The target was the nucleoid occlusion factor SlmA.

Target sequence: MSKDKVSRKIQIMQTLASMLEDREPVKITTAELAKRTNITEAAIYRHFPSKRKIYQELVEFFEDSIFPRITSIKKDSPPEEVAGNIVMLVLTFCEKNKGISKILNREALSVDESKIENKVDLIFDRLALEIKQSFQNYEKETKKKLSLNANSASDLIVSCLEGQIQIFIRSKFKRDILQSWNEHWQIIKKAIFI

Starting nanobody, numbered sequentially along the chain: EVQLVESGGGLVQPGRSLTLSCAASGFNFFLYRYGWYRQAPGKQRELVAAIDSVKIKYIDSVRGRFTISRDNAKNSIYLQMNSLRPEDTALYYCAREGLFGIGPGAVDYWGQGTQVTVSS

Predicted structure:
């Protein structure tokens, strides 16, 4: 396998993510992507059978970046810090991948991309479960009650996460969401872990 | 400011053990992936062991003898080196992999290194 072929597939993904970052929600065509990548549309189709597949692989890149690290966070962090670290992880990904954050907020999708939206829904359901489990583990390990049950506490944290992603995009990426989360988590943590 | 500070190197006899430590500061430790690299005299720097989020990788020459680990509470990475051999002699570096780039990851920060010398 030539290095150009591996590098080309990654280059196409990087270019699409960059285009998503630069634009309001607008349709990105394979012709525009090919032009921006300096290749033909046929070359794009040689690497990806459809534009939807490129979006799918960007979402899979998010999953592959996040969920293995959540496993490490759960093993290696105090249970009361796990939820805060999961949110920091996801927001840090969004800071580094502004274009993909629009996909996670369902803004950069063309007509008939419900399969991508469903996958994003499942990803946030999975994040909510991980956060809920961290609260359940805290109660089990410490024998202490939370101020909210684990499901309600997880709902609060996921609402904050999704809200920060939306604010990041709406501010044209000018909001310092990592600093904001650091400040918000300090207060939320005190409220939840009585 | 980002810091990776290695310690625990030294001169040891073949068959003995050493533990290398890498103390990290100035960044959110839990976000990153780490590795230990080594550079023997006259040779290129090579990966020894890496700790991905849930996976650990070793080069063949150290498998079964070396153990990499991390401790998020102490912001530290360790390399336990057992059954040391003269060919393990090298300058050992702690390394941090860059975050979340689309494409192959690359080391974005190197420690200064700690010398390990294995000889009679």
């Amino acid at each position: 396998m030539s290095k150009d072929k591996v590098s080309r597939k990654i280059q196409i993904m990087q270019t699409l993510a960059s285009m998503l970052e630069d634009r309001e929600p607008v349709k990105i065509t394979t012709a525009e992507l090919a032009k921006r990548t300096n290749i033909t549309e046929a070359a794009i189709y040689r690497h990806f059978p459809s534009k939807r597949k490129i979006y799918q692989e960007l979402v899979e890149f998010f999953e592959d970046s996040i969920f293995p690290r959540i496993t490490s966070i759960k093993k290696d962090s105090p249970p009361e810090e796990v939820a805060g670290n999961i949110v920091m992880l996801v927001l840090t990904f969004c800071e580094k991948n502004k274009g993909i954050s629009k996909i996670l907020n369902r803004e950069a999708l063309s007509v008939d991309e419900s399969k991508i939206e469903n996958k994003v829904d499942l990803i946030f359901d999975r994040l909510a479960l991980e956060i809920k489990q961290s609260f359940q583990n805290y109660e089990k390990e410490t024998k202490k009650k939370l101020s909210l049950n684990a499901n309600s506490a997880s709902d609060l944290i996921v609402s904050c996460l999704e809200g920060q992603i939306q604010i990041f995009i709406r501010s044209k990426f000018k909001r310092d969401i990592l600093q904001s989360w650091n400040e918000h988590w300090q207060i939320i943590k005190k409220a939840i872990f009585i | 400011e980002v810091q990776l500070v290695e310690s625990g190197g030294g001169l040891v006899q073949p068959g003995r053990s050493l533990t290398l430590s890498c103390a990290a500061s100035g960044f959110n430790f839990f976000l990153y992936r780490y590795g230990w690299y080594r550079q023997a005299p006259g040779k290129q720097r090579e990966l020894v062991a890496a700790i991905d989020s849930v996976k650990i990788k070793y080069i063949d020459s150290v498998r079964g003898r070396f153990t990499i680990s991390r401790d998020n509470a102490k912001n530290s990475i360790y390399l336990q080196m057992n059954s040391l051999r003269p060919e393990d002699t090298a300058l050992y570096y702690c390394a941090r992999e860059g975050l979340f780039g689309i494409g192959p990851g690359a080391v974005d920060y190197w420690g200064q290194g700690t010398q390990v010398t294995v000889s009679s």

All structures and outcomes were computed rather than measured, with each effect derived by comparing predicted interfaces.

## Mutant 1

The nanobody changes L31N and L99D gave a large predicted loss, and the starting design remained the template. L31, in CDR1, had rested against target L89 and T92, while L99, in CDR3, only grazed the surface. The mutant could not be placed with confidence, possibly because a polar asparagine suited that largely nonpolar patch poorly.

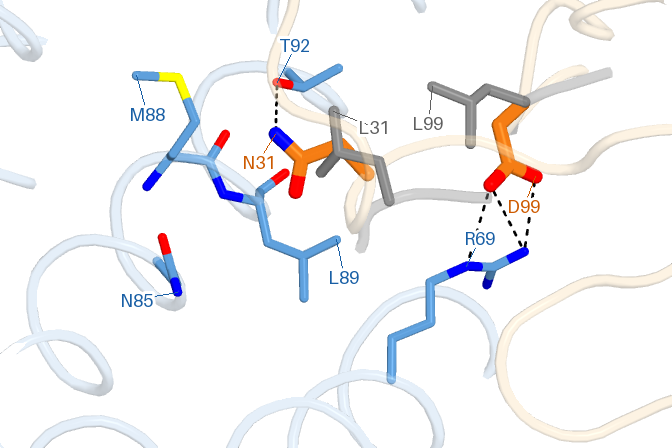
L31N and L99D near target R69, L89 and T92, with old side chains in gray, new ones in orange and target residues in blue. Each close-up shows one of several predicted models, with close polar atoms joined by dashes; a bond that most other predictions lack is treated as absent in the text.

## Mutant 2

Combining R33D, V54R and I102V produced a mutant that ranked lower than the template. D33 turned a like-charge approach to target R69 into a salt bridge, and R54 retained the contact with target P68. V102 still met target M13, Q14 and F61, but may have filled the space between them less completely. The contacts alone did not explain the loss.

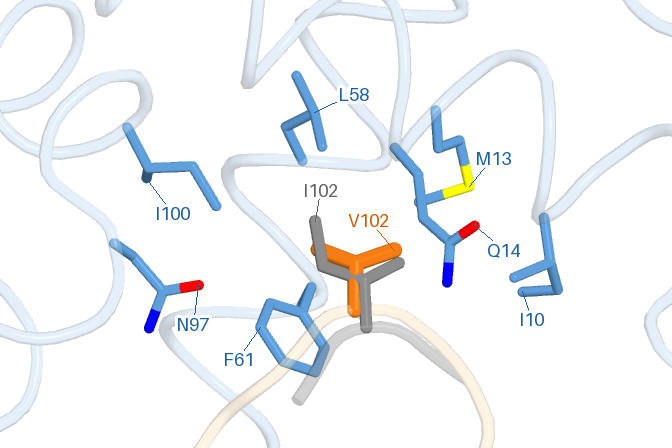
I102V among target I10, M13, Q14 and F61.

## Mutant 3

G101T, I102L and G105S, all in CDR3, were predicted to improve binding and were carried into the new template. L102 kept the isoleucine's contacts with target M13, Q14 and F61, including the backbone hydrogen bond to Q14. Position 101 still only brushed target F61, and position 105 made no stable contact. Leucine's shape may have fitted better, although no change was tested separately.

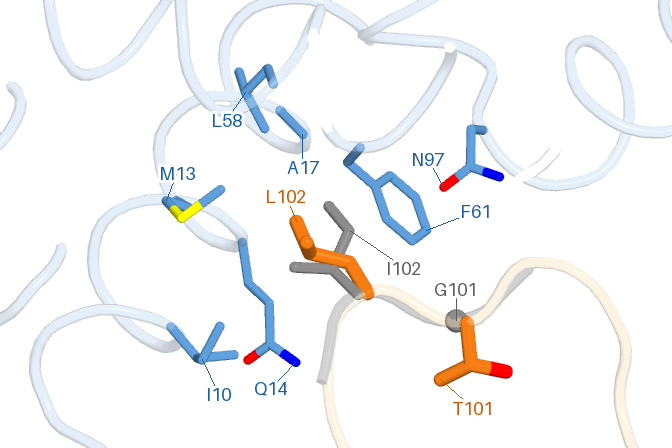
I102L and G101T beside target M13, Q14 and F61.

## Mutant 4

The calculation strongly disfavored Y32R with F100S. Y32 had been peripheral, but F100 had lain against target S65, R69, L89, T92 and F93, with a backbone hydrogen bond to target N97. No reliable pose emerged, plausibly because serine was too small and polar to replace the ring in this pocket.

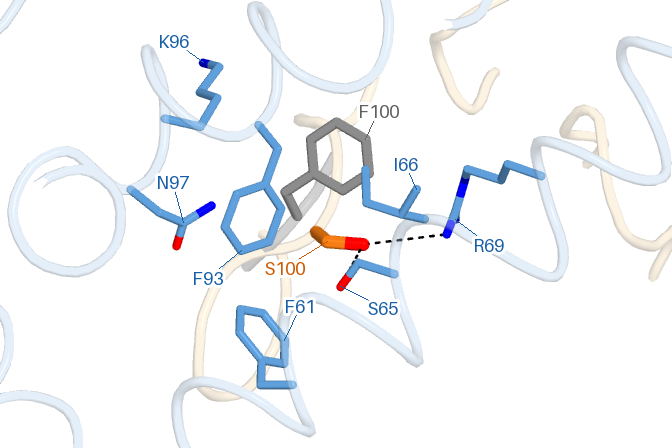
F100S with target S65, R69, F93 and N97.

## Mutant 5

N28G, F100Y and L102K were expected to reduce affinity sharply. N28 had only skimmed target M88, whereas the other changes added a hydroxyl and a positive charge at two well-packed CDR3 positions. The binding geometry became uncertain. The cost of burying these groups, such as lysine beside target M13 and F61, offered a likely explanation.

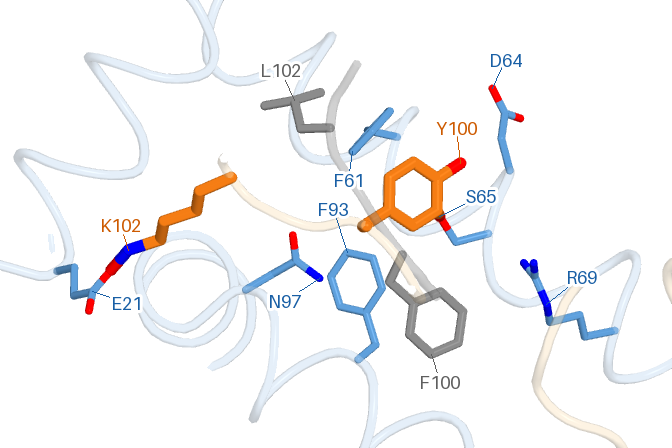
F100Y and L102K near target E21, F61, S65 and F93.

## Mutant 6

A predicted loss followed from L99Q, F100M and L102Y. Q99 loosened the contact with target K96, although M100 preserved the phenylalanine's partners. Y102 reached target I10 but no longer packed against Q14, and binder S53 lost target S72. A flexible methionine and a bulky tyrosine may have fitted less snugly despite keeping most contacts.

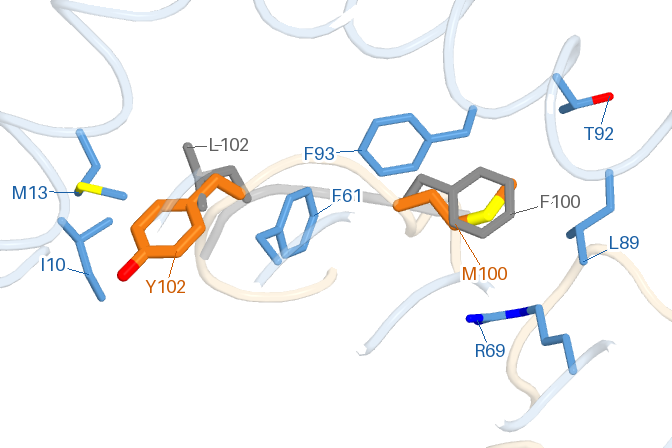
F100M and L102Y with target I10, M13, F61, L89 and F93.

## Mutant 7

With Y32M, F100R and L102I, the design ranked lower. R100 left target L89, T92 and F93 for F61 and a hydrogen bond to S65, placing its charge near target R69. The nanobody shifted, with M32 meeting target T92, I102 reaching target I100, and binder D52 forming a salt bridge to R69. These additions apparently did not offset the lost packing and charge repulsion.

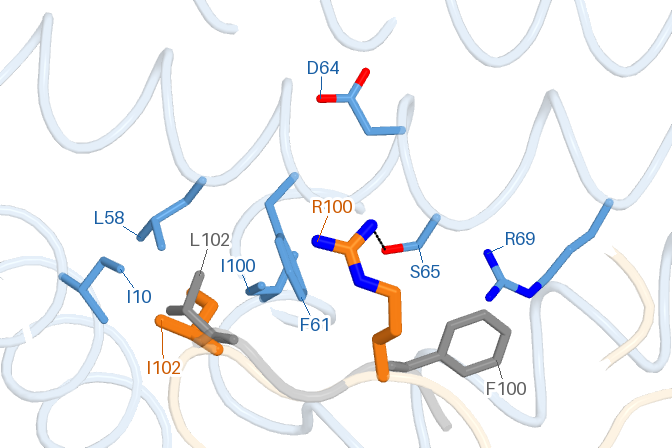
F100R and L102I near target F61, S65, R69 and I100.

## Mutant 8

The pair F30N and L102Q was predicted to impair binding severely. In CDR1, F30 had covered target I73, N85 and M88, while L102 had occupied the site at target M13 and F61. Polar amides at both positions presumably weakened two separate hydrophobic anchors, and no dependable model of the complex resulted.

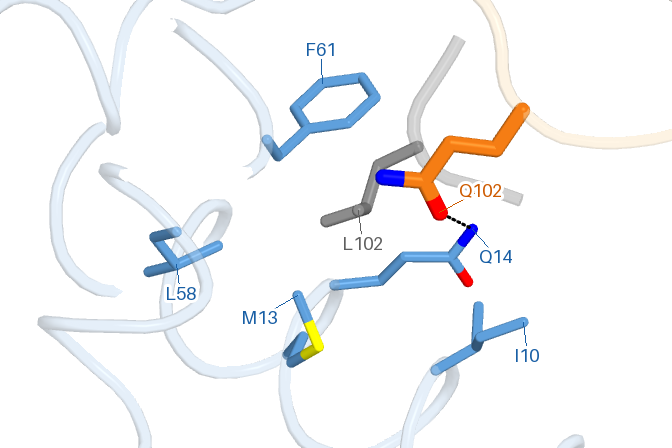
L102Q among target I10, M13, Q14 and F61.

## Mutant 9

N28V and V54Y left the ranking essentially unchanged and were not retained. V28 settled against target M88, and Y54, in CDR2, reached target K75, where both original residues had made only glancing contact with SlmA. Extra packing at these seemingly peripheral sites thus brought no net predicted benefit.

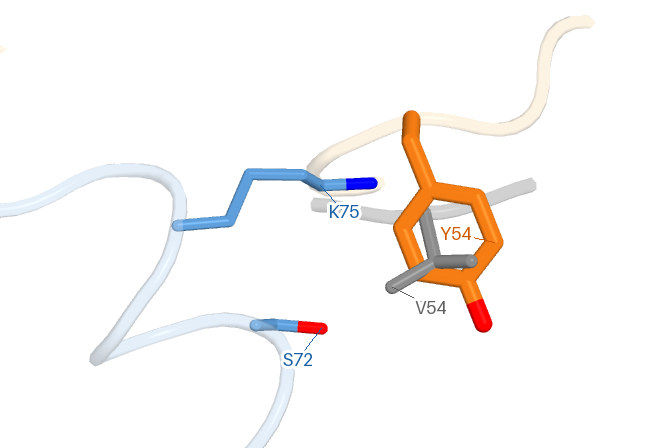
V54Y beside target S72 and K75.

## Mutant 10

Together, L31Y, S53D and F100Y ranked far lower than the template. Y31 formed a hydrogen bond to the backbone of target N85, while its neighbor F30 lost target N85 and M88. D53 gained a salt bridge to target R69, and Y100 kept the pocket contacts. The larger residue at 31 may have displaced F30, and the hydroxyl at 100 may have been costly to bury.

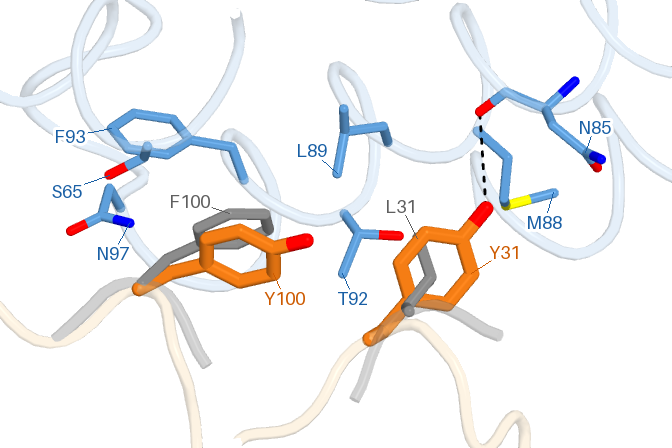
F100Y and L31Y with target N85, M88, L89 and F93.

## Mutant 11

S53D with F100L yielded a predicted gain, and this mutant became the template. D53 formed a salt bridge with target R69 and a hydrogen bond with S72. L100 held target S65, L89, T92 and F93 and the backbone bond to N97, so the modelled pocket did not require an aromatic ring. Because mutant 10 also carried S53D, the contrast implicated one or both of its tyrosines, without showing which change produced the present gain.

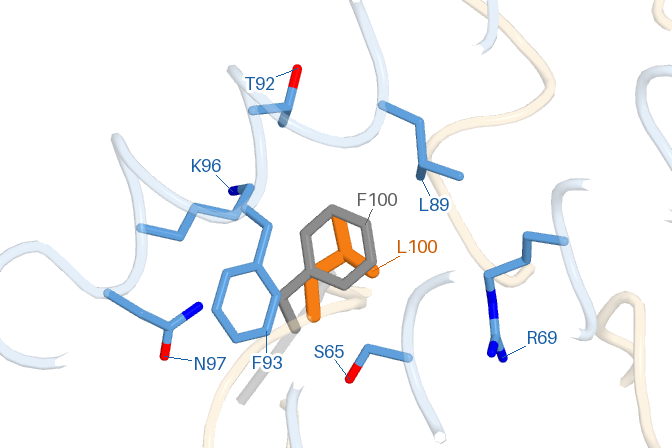
F100L among target S65, L89, T92 and F93.

## Mutant 12

N28Q, L99Y and P104V were heavily disfavored by the calculation. Q28 stayed marginal, and Y99 lay against target R69 as leucine had, but V104 lost the proline's contact with target V6. So small a difference scarcely explained the outcome, although proline may also have helped hold CDR3 in shape.

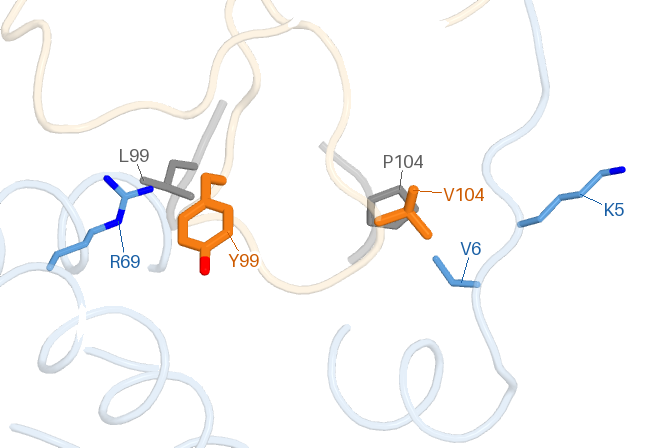
L99Y and P104V with target K5, V6 and R69.

## Mutant 13

Introducing V54D, L99E and L102A caused a large predicted loss. The template had used V54 against target P68, L99 against target R69, and L102 against target I10, M13, Q14 and F61. The mutant had no well-defined position on SlmA, perhaps because alanine left a cavity while two carboxylates replaced nonpolar contacts.

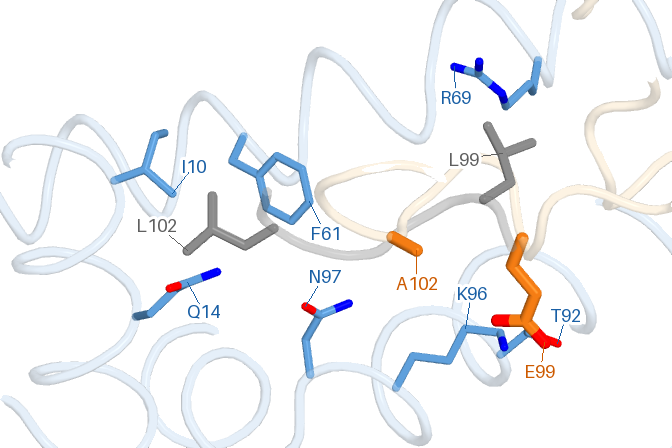
L102A and L99E, laid onto the template's pose, near target I10, Q14, F61 and R69.

## Mutant 14

Y34M and K55N were neutral in the calculation, and the template was kept. Neither position engaged the target steadily before or after. Binder D53 nevertheless lost its salt bridge to target R69 and its hydrogen bond to S72, which suggested that these interactions were dispensable.

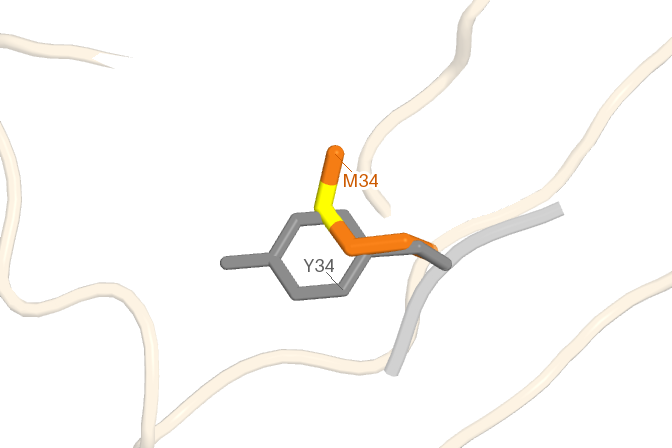
Y34M, with no target residue near enough to be drawn.

## Mutant 15

The combination of F30L, L31F and L100N was expected to reduce affinity. F31 took over target I73, N85 and M88, while L30 moved to target D76. N100 kept the backbone bond to target N97 but exchanged S65, L89, T92 and F93 for F61. As in mutant 7, a polar residue had left the pocket, which may have outweighed any compensation within CDR1.

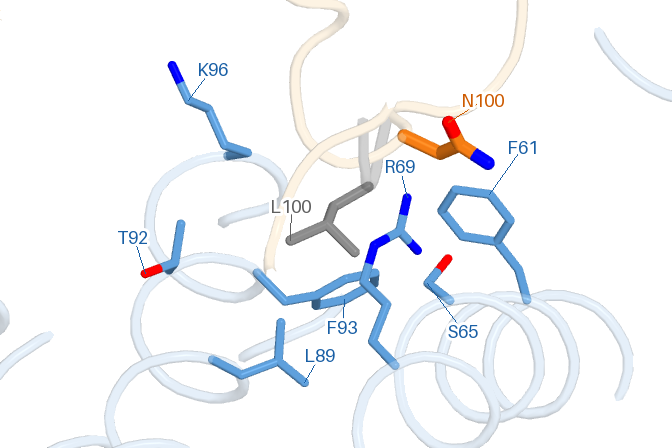
L100N near target F61, S65, L89 and F93.

## Mutant 16

Y34M, G98E and A106R were favored by the calculation and were adopted. None of these positions made a lasting target contact. Elsewhere, binder V54 gained packing against target R69 as D53 lost its salt bridge there. The contacts did not account for the gain. Since Y34M had been part of a neutral pair, an indirect effect of E98 and R106 on CDR3 conformation was one possibility.

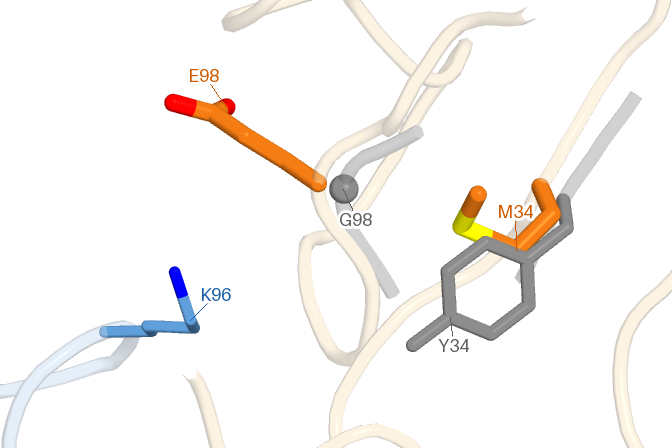
G98E and Y34M with target K96.

## The final design and the preferences of SlmA

Mutant 16 was the best design overall and ranked far higher than the start. It carried Y34M, S53D, G98E, F100L, G101T, I102L, G105S and A106R, and its interface was predicted with confidence.

Final sequence: EVQLVESGGGLVQPGRSLTLSCAASGFNFFLYRMGWYRQAPGKQRELVAAIDDVKIKYIDSVRGRFTISRDNAKNSIYLQMNSLRPEDTALYYCAREELLTLGPSRVDYWGQGTQVTVSS

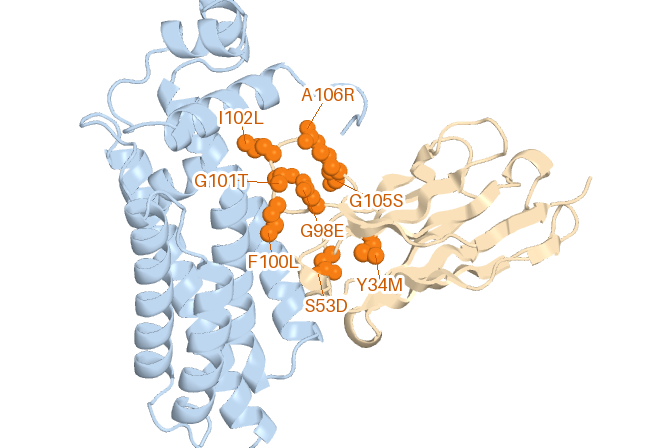
The final complex, with SlmA in pale blue, the nanobody in pale orange and side chains that differ from the start as orange spheres.

The predictions favored an interface carried by hydrophobic side chains at binder positions 30, 31, 100 and 102, although these preferences were inferred from combined changes. Leucine suited both CDR3 sites, with L100 against target L89, T92 and F93, and L102 against target I10, M13 and F61. Backbone hydrogen bonds to target N97 and Q14 accompanied them. In CDR1, the favored arrangement placed F30 on target I73 and N85, and L31 on target L89 and T92.

Around this core, the best design kept L99 and V54 against target R69, and P104 against target V6. Binder D52 paired with R69, but a salt bridge to that arginine did not ensure a higher rank. The calculation disfavored mutants with small, polar or charged residues at the hydrophobic anchors, tyrosine at 31, 100 or 102, or replacements of L99 or P104.